The target is the putative bacterial peroxiredoxin Bcp.

Target sequence: MNKIKAGDKAPIFNAKNQDNKDISLYSFGNKTIILYFYPKDMTKGCTIENKEFSELIKEFDILDAVIIGISPDSIESHKKFITKENLKQMLISDSTKEIANSYGVWVEKSMYGRKYMGILRSTFIIKDGIIKEAFYNVKSSGHAEKILNMLKNF

Starting minibinder sequence: GPEAEARFLAFVGEFPIAALGSMSEDEQAAAFRGQLRKIRERFPEFAQEMLAALKELDINVYDEVMAGQ

The predicted pose of the binder on its target:
Amino acid sequence: MNKIKAGDKAPIFNAKNQDNKDISLYSFGNKTIILYFYPKDMTKGCTIENKEFSELIKEFDILDAVIIGISPDSIESHKKFITKENLKQMLISDSTKEIANSYGVWVEKSMYGRKYMGILRSTFIIKDGIIKEAFYNVKSSGHAEKILNMLKNF
Amino acid sequence: GPEAEARFLAFVGEFPIAALGSMSEDEQAAAFRGQLRKIRERFPEFAQEMLAALKELDINVYDEVMAGQ
């Protein structure tokens, strides 16, 4: 499957957030959506990435951008994670990995000819239903600031 | 040579690749760090190739492995 790239239509998604509310690609009007996929709540790298996005939430809001984290964890796990780390952004639950698969980030990884499935840490900038930028195999640390600086230069 | 490569492949065949999908990044890094230590000791000519493959596989696991060096 070819990777999603700038100019492609963003795959439609519908998922429940940490408050059991339905969230879709269309929930945010004309706002820019920063959709970031991460593997698992409560882990070191995922905590770093989520906290860094949370720390910059007001800067993103000034730029009319909404921050949405997505992982296979349950809505209950997301609520617990948000409470524990005082996260300010929305987290949506992709327990079936259907959304990750549609974005091409539920991937087969291979090493020494042996294979396993995993979530590829990634970020998509979406506006008006179109992918503006796509980032794959992203570092957990420093990534939120990189995205913010890119938006400032649009 | 072919004999060294065969011994290396047999050695890495014991690595729990199939279990990686259920591990956190920290758990994966610990597993790979242990594997890297053994490769450097017994198969030093394959260590650089392993690290390059890991970096392409998952930059965060790679960075965590390298931070523990």

All structures here are models, and every effect on binding is a prediction drawn from them rather than a measurement.

The first candidate, G13E, leaves predicted affinity about the same as that of the starting design, which is the incumbent. Gly13, in the binder's first helix, hydrogen-bonds through its backbone to the target's Arg114, and Glu13 does likewise. The new carboxylate forms no salt bridge with that arginine, so the mutation appears to add nothing to a contact that needs only the main chain.

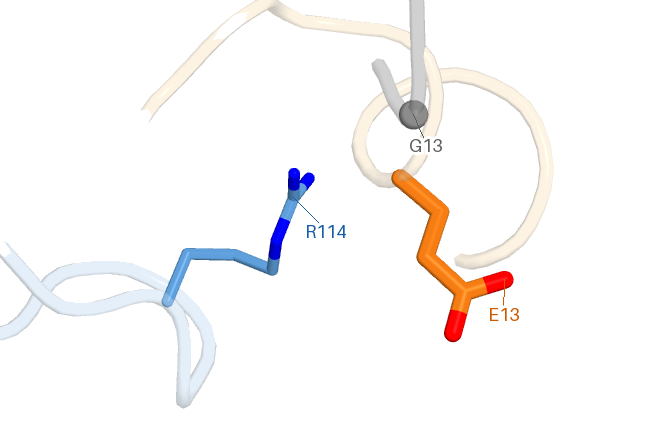
G13E beside the target's Arg114, with the old side chain in gray, the new one in orange and target residues in blue. Here and below, any dashes link polar atoms that lie close in one sampled model; the text follows the consensus of the predictions, so the two can differ.

S24Q+D58W is disfavored by the calculation. In the incumbent, these two loop residues have separate roles: Ser24 rests against the target's Thr43, and Asp58 forms a salt bridge with the target's Lys109. Tryptophan cannot supply that charge pair, and glutamine needs more room than serine. Either could be responsible, and the candidate's binding mode is too uncertain to tell.

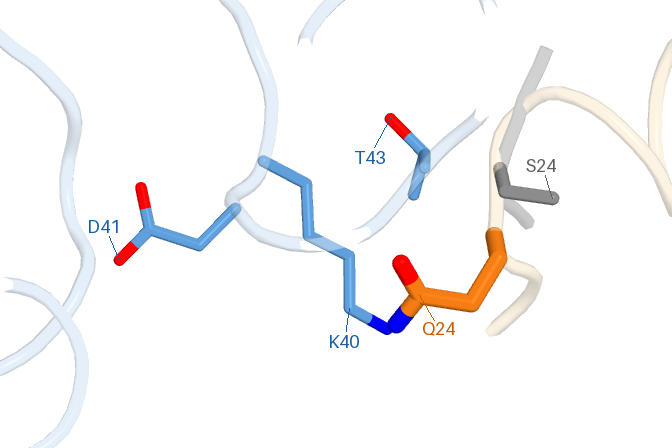
S24Q overlaid on the incumbent's pose, near the target's Lys40, Asp41 and Thr43.

With V12L, the modelled interaction is essentially unchanged. Like valine, Leu12 in the first helix lies against the target's Tyr112 and hydrogen-bonds through its backbone to the target's Arg114. The binder's Leu9 also comes into contact with the tyrosine. Either aliphatic side chain seems adequate beside this ring, and valine stays.

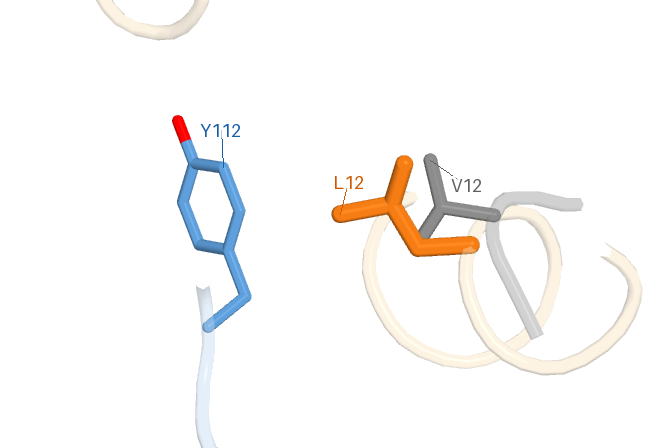
V12L next to the target's Tyr112.

Predicted affinity is lower for L20Q+F32P. Leu20, in the binder's second helix, normally covers the target's Tyr116, while Phe32 in the third helix meets the target's Met111. Glutamine puts a polar amide into a hydrophobic contact, and proline both removes an aromatic ring and tends to disrupt a helix. Both are plausible liabilities, but no reliable complex emerges and their effects cannot be separated.

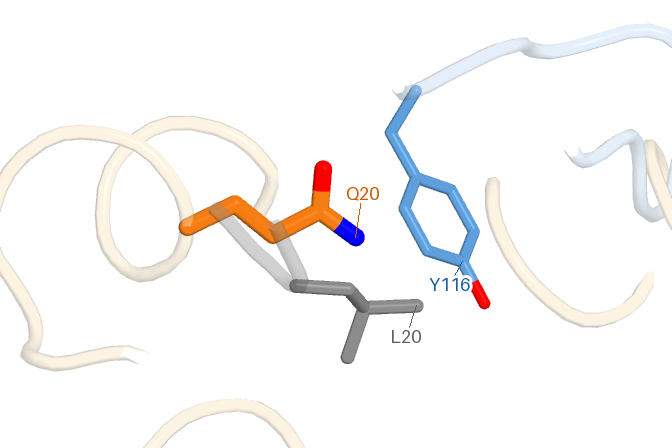
L20Q superimposed on the incumbent's pose, with the target's Tyr116.

E25D+I59W is expected to be a weaker binder, and its placement on the target is doubtful. The incumbent's Glu25, in the third helix, forms a salt bridge with the target's Arg121. Its Ile59, in the fifth helix, sits against the target's Asn137 and Lys139 and makes a backbone hydrogen bond to that asparagine. Aspartate may be too short to reach the arginine, or tryptophan too large for the isoleucine's space; the pair does not distinguish these possibilities.

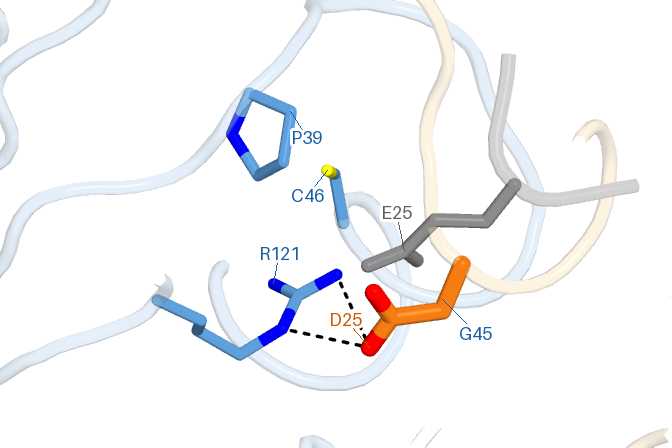
E25D among the target's Pro39, Gly45, Cys46 and Arg121.

The calculation has no real preference between D26W+A53K and the incumbent. In the third helix, Asp26 lies against the target's Lys44, whereas Trp26 finds no lasting partner. In the fourth, Ala53 only grazes the target's Met111, while the longer Lys53 reaches the target's Tyr112, as does the binder's Leu9. A loss at one site may offset a gain at the other, or both may matter little. Neither mutation is kept.

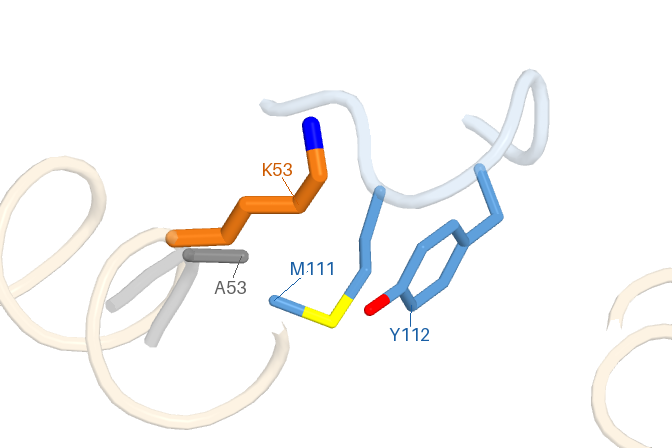
A53K beside the target's Met111 and Tyr112.

N60M makes little difference to predicted affinity. Asn60, in the fifth helix, hydrogen-bonds to the backbone of the target's Val138 and Ser140 and also touches its Lys139. Methionine gives up those bonds and lies against the target's Asn137 and Val138 instead.

The rest of the interface shifts too. The binder's Ile59 loses its packing against the target, and its Asp63 loses a salt bridge with the target's Lys139. Meanwhile the binder's Glu27 pairs with the target's Lys40, and its Ala53 meets the target's Tyr112. These exchanges may roughly cancel, which suggests that the asparagine's hydrogen bonds are replaceable.

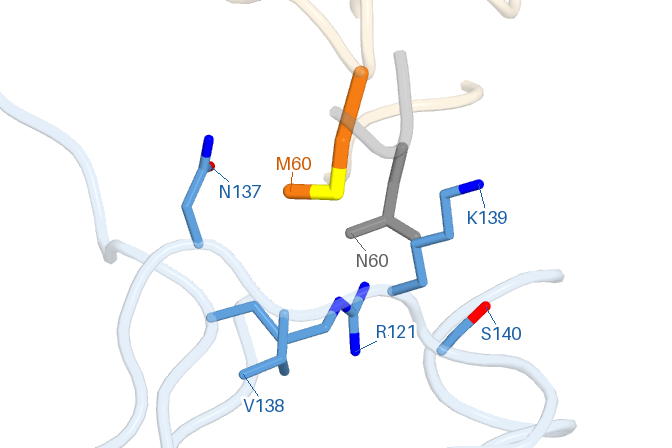
N60M with the target's Arg121 and its stretch from Asn137 to Ser140.

The modelled interaction gets weaker with L54E. Leu54, in the fourth helix, makes only marginal contact with the target's Met111, so lost contact alone is a poor explanation, and the candidate yields no dependable pose to inspect. A carboxylate may be costly near this nonpolar patch, or the leucine may help hold the binder's own helices together.

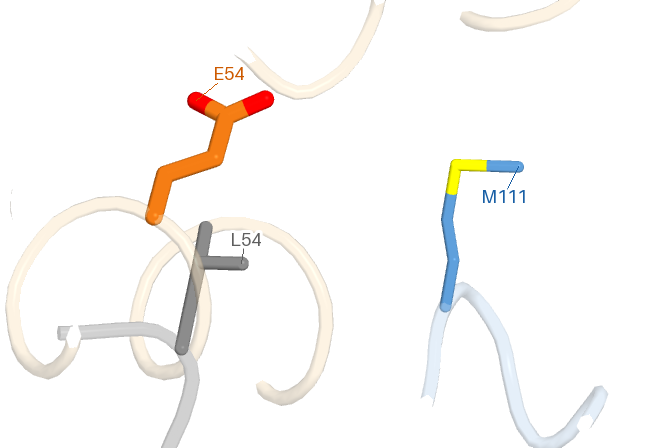
L54E near the target's Met111.

I39V is expected to bind about as well as the incumbent. Ile39, in the third helix, just brushes the target's Tyr112, and the shorter valine has no consistent contact with the target. Elsewhere, the binder's Met50 gains a backbone hydrogen bond to the tyrosine. The methyl group removed from position 39 appears to contribute little.

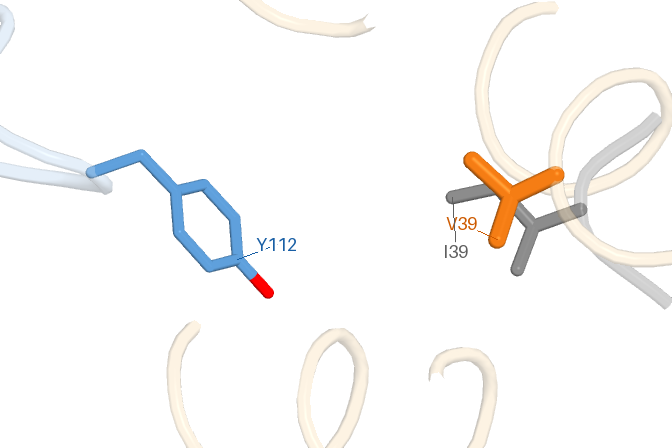
I39V and the target's Tyr112.

For E25R, predicted affinity is lower. The mutation replaces the binder's acidic partner for the target's Arg121 with another positive charge, in a region that also holds the target's Lys44. Loss of the salt bridge and added repulsion are the likely causes, although the new complex is too uncertain to show this. Since the mutation stands alone, it ties the decline to position 25 in a way that E25D+I59W could not.

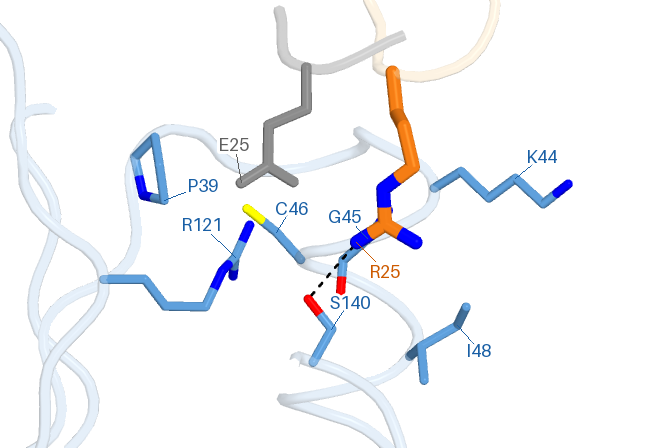
E25R amid target residues including Pro39, Lys44, Cys46, Arg121 and Ser140.

The calculation disfavors I59D+N60D and cannot settle on a bound arrangement for it. Aspartate at 59 removes the hydrophobic side chain that lay along the target's Asn137 and Lys139. At 60, it removes an amide able to donate hydrogen bonds to the target's backbone. Because methionine is tolerated at 60, losing that donor is unlikely to be the whole explanation. The missing isoleucine or the cost of shielding adjacent carboxylates from water may matter more.

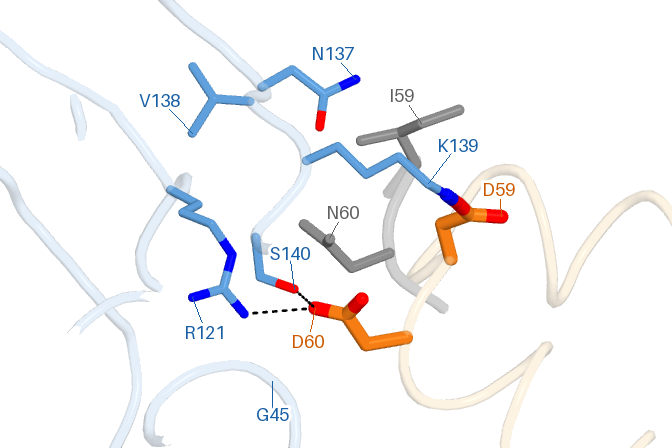
I59D+N60D facing target residues including Arg121, Asn137, Val138, Lys139 and Ser140.

E56Y has no appreciable effect on the modelled interaction. Glu56, in the fourth helix, is scarcely in contact with the target's Asn137. Tyr56 makes a backbone hydrogen bond to it, and the binder's Leu9 again meets the target's Tyr112. The aromatic ring itself finds no steady surface to cover, which may be why the calculation sees no benefit.

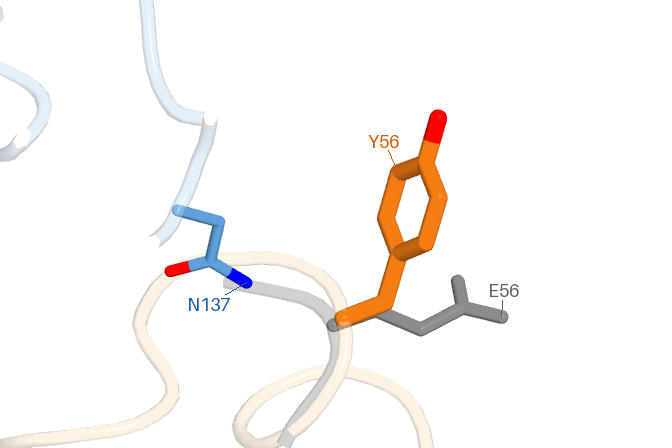
E56Y beside the target's Asn137.

F8L is expected to be a weaker binder. Phe8, in the first helix, presses against the target's Tyr112. Leucine preserves the hydrophobic character but lacks the broad, flat ring, so size or aromatic shape seems to count here. That remains an inference, as the model does not place this candidate with any certainty.

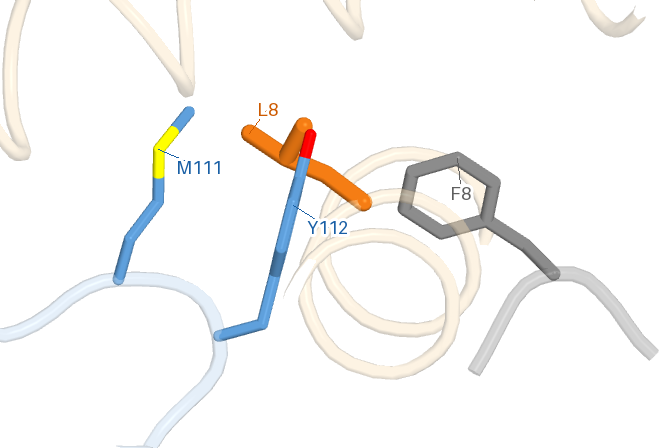
F8L laid over the incumbent's pose, near the target's Met111 and Tyr112.

Predicted affinity is higher with I17F. Ile17, in the second helix, contacts the target's Arg114 and Tyr116. Phenylalanine keeps the arginine contact and trades the tyrosine for the target's Met111, while the binder's Leu9 settles against the target's Tyr112. The backbone hydrogen bonds from the binder's Val12, Gly13 and Phe15 to the target's Arg114 are lost.

An aromatic ring suits both a methionine side chain and the flat end of an arginine, and that fit apparently outweighs the lost bonds. The Leu9 contact is a less likely cause, since it also appears in candidates with no predicted gain. The I17F design becomes the incumbent.

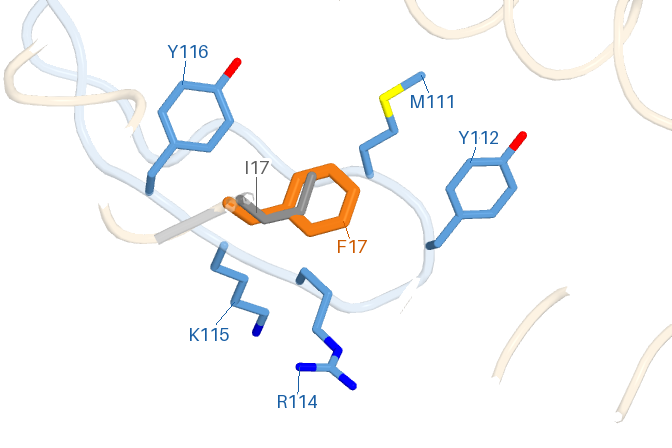
I17F with the target's Met111, Tyr112, Arg114, Lys115 and Tyr116.

Added to this incumbent, A18E+I59V leaves predicted affinity roughly level. Ala18, in the second helix, has no regular partner, whereas Glu18 forms a salt bridge with the target's Arg114. Val59 retains the isoleucine's contacts with the target's Asn137 and Lys139. The binder's Gly13 and Phe15 recover their backbone bonds to the arginine, and its Glu64 packs against the target's Lys44, while its Ser24 leaves the target's Thr43. The added polar contacts bring no net gain, perhaps because water competes for them, and the pair is not retained.

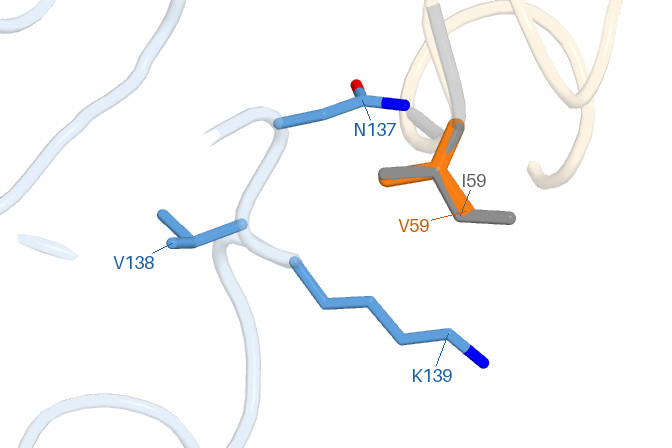
I59V, from the A18E+I59V candidate, beside the target's Asn137, Val138 and Lys139.

I59V alone is also neutral in the calculation. Valine keeps the backbone hydrogen bond to the target's Asn137 and the packing against that residue and Lys139, so a smaller branched side chain seems sufficient. This also makes it unlikely that valine was masking a benefit from A18E. The incumbent keeps Ile59.

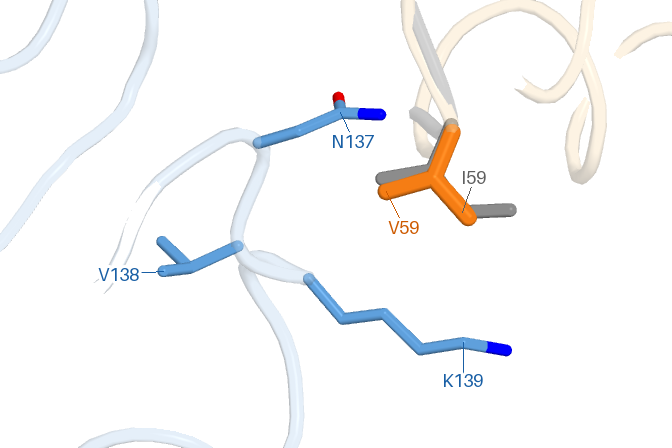
I59V on its own, with the target's Asn137, Val138 and Lys139.

With G13E+M50Y, the modelled interaction gets much stronger. Position 13 stays at the fringe of the target's Arg114, whether it holds glycine or glutamate. In the fourth helix, the incumbent's Met50 makes a backbone hydrogen bond to the target's Tyr112, whereas Tyr50 packs against both Met111 and Tyr112 of the target.

In the third helix, Glu25 now touches the target's Pro39, and Asp26 gains contact with the target's Thr43 and a hydrogen bond to the backbone of its Lys44. The binder's Ser24 loses the threonine contact, and its Ile59 parts from the target's Asn137. G13E did little in the starting design, so the new aromatic packing is the likelier source of the gain, but M50Y is never tested alone. Both mutations are carried forward.

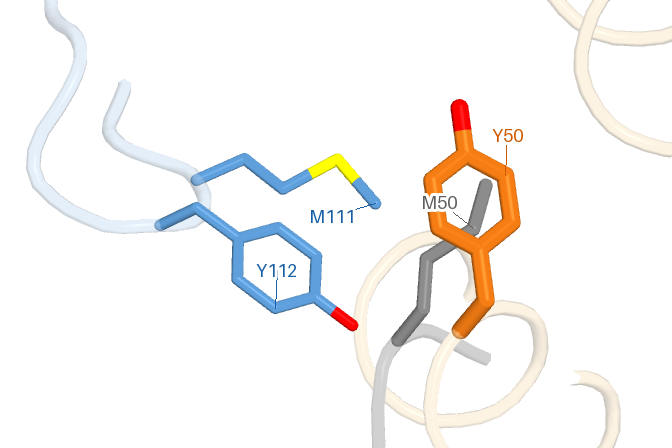
M50Y beside the target's Met111 and Tyr112.

The best design overall is G13E+I17F+M50Y. Its predicted affinity is far higher than that of the starting design, and its interface is modelled with confidence.

Final sequence: GPEAEARFLAFVEEFPFAALGSMSEDEQAAAFRGQLRKIRERFPEFAQEYLAALKELDINVYDEVMAGQ

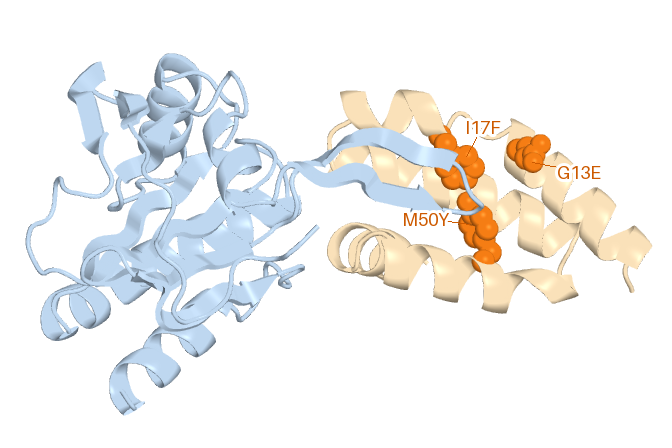
The final complex, with the target in pale blue, the binder in pale orange and the side chains that differ from the start as orange spheres.

For this target, the predictions favor hydrophobic, especially aromatic, coverage of Met111 and Tyr112. On the binder, that means phenylalanine at 8 against the tyrosine, phenylalanine at 17 against the methionine and the target's Arg114, and probably tyrosine at 50 against both Met111 and Tyr112. The binder's Leu9, Val12, Phe32 and Ala53 complete this patch, and its Leu20 and Leu57 extend it to the target's Tyr116, though most of these are not tested individually.

Around the patch, the models pair acidic binder residues with basic target residues: Glu25 with Arg121, Asp58 with Lys109 and Asp63 with Lys139. Glu25 has the most direct support. The binder's Asp26 and Glu64 lie against the target's Lys44, and its Asn60 hydrogen-bonds to the target's Val138 and Ser140. The calculation tolerates leucine at 12, valine at 39 or 59 and methionine at 60, and it does not reward the extra polar contacts at 18 and 56.

The predictions argue against shrinking Phe8 to leucine, reversing the charge at 25 or putting an acid at 54. They also disfavor the pairs S24Q+D58W, L20Q+F32P, E25D+I59W and I59D+N60D, without showing which member of each is responsible.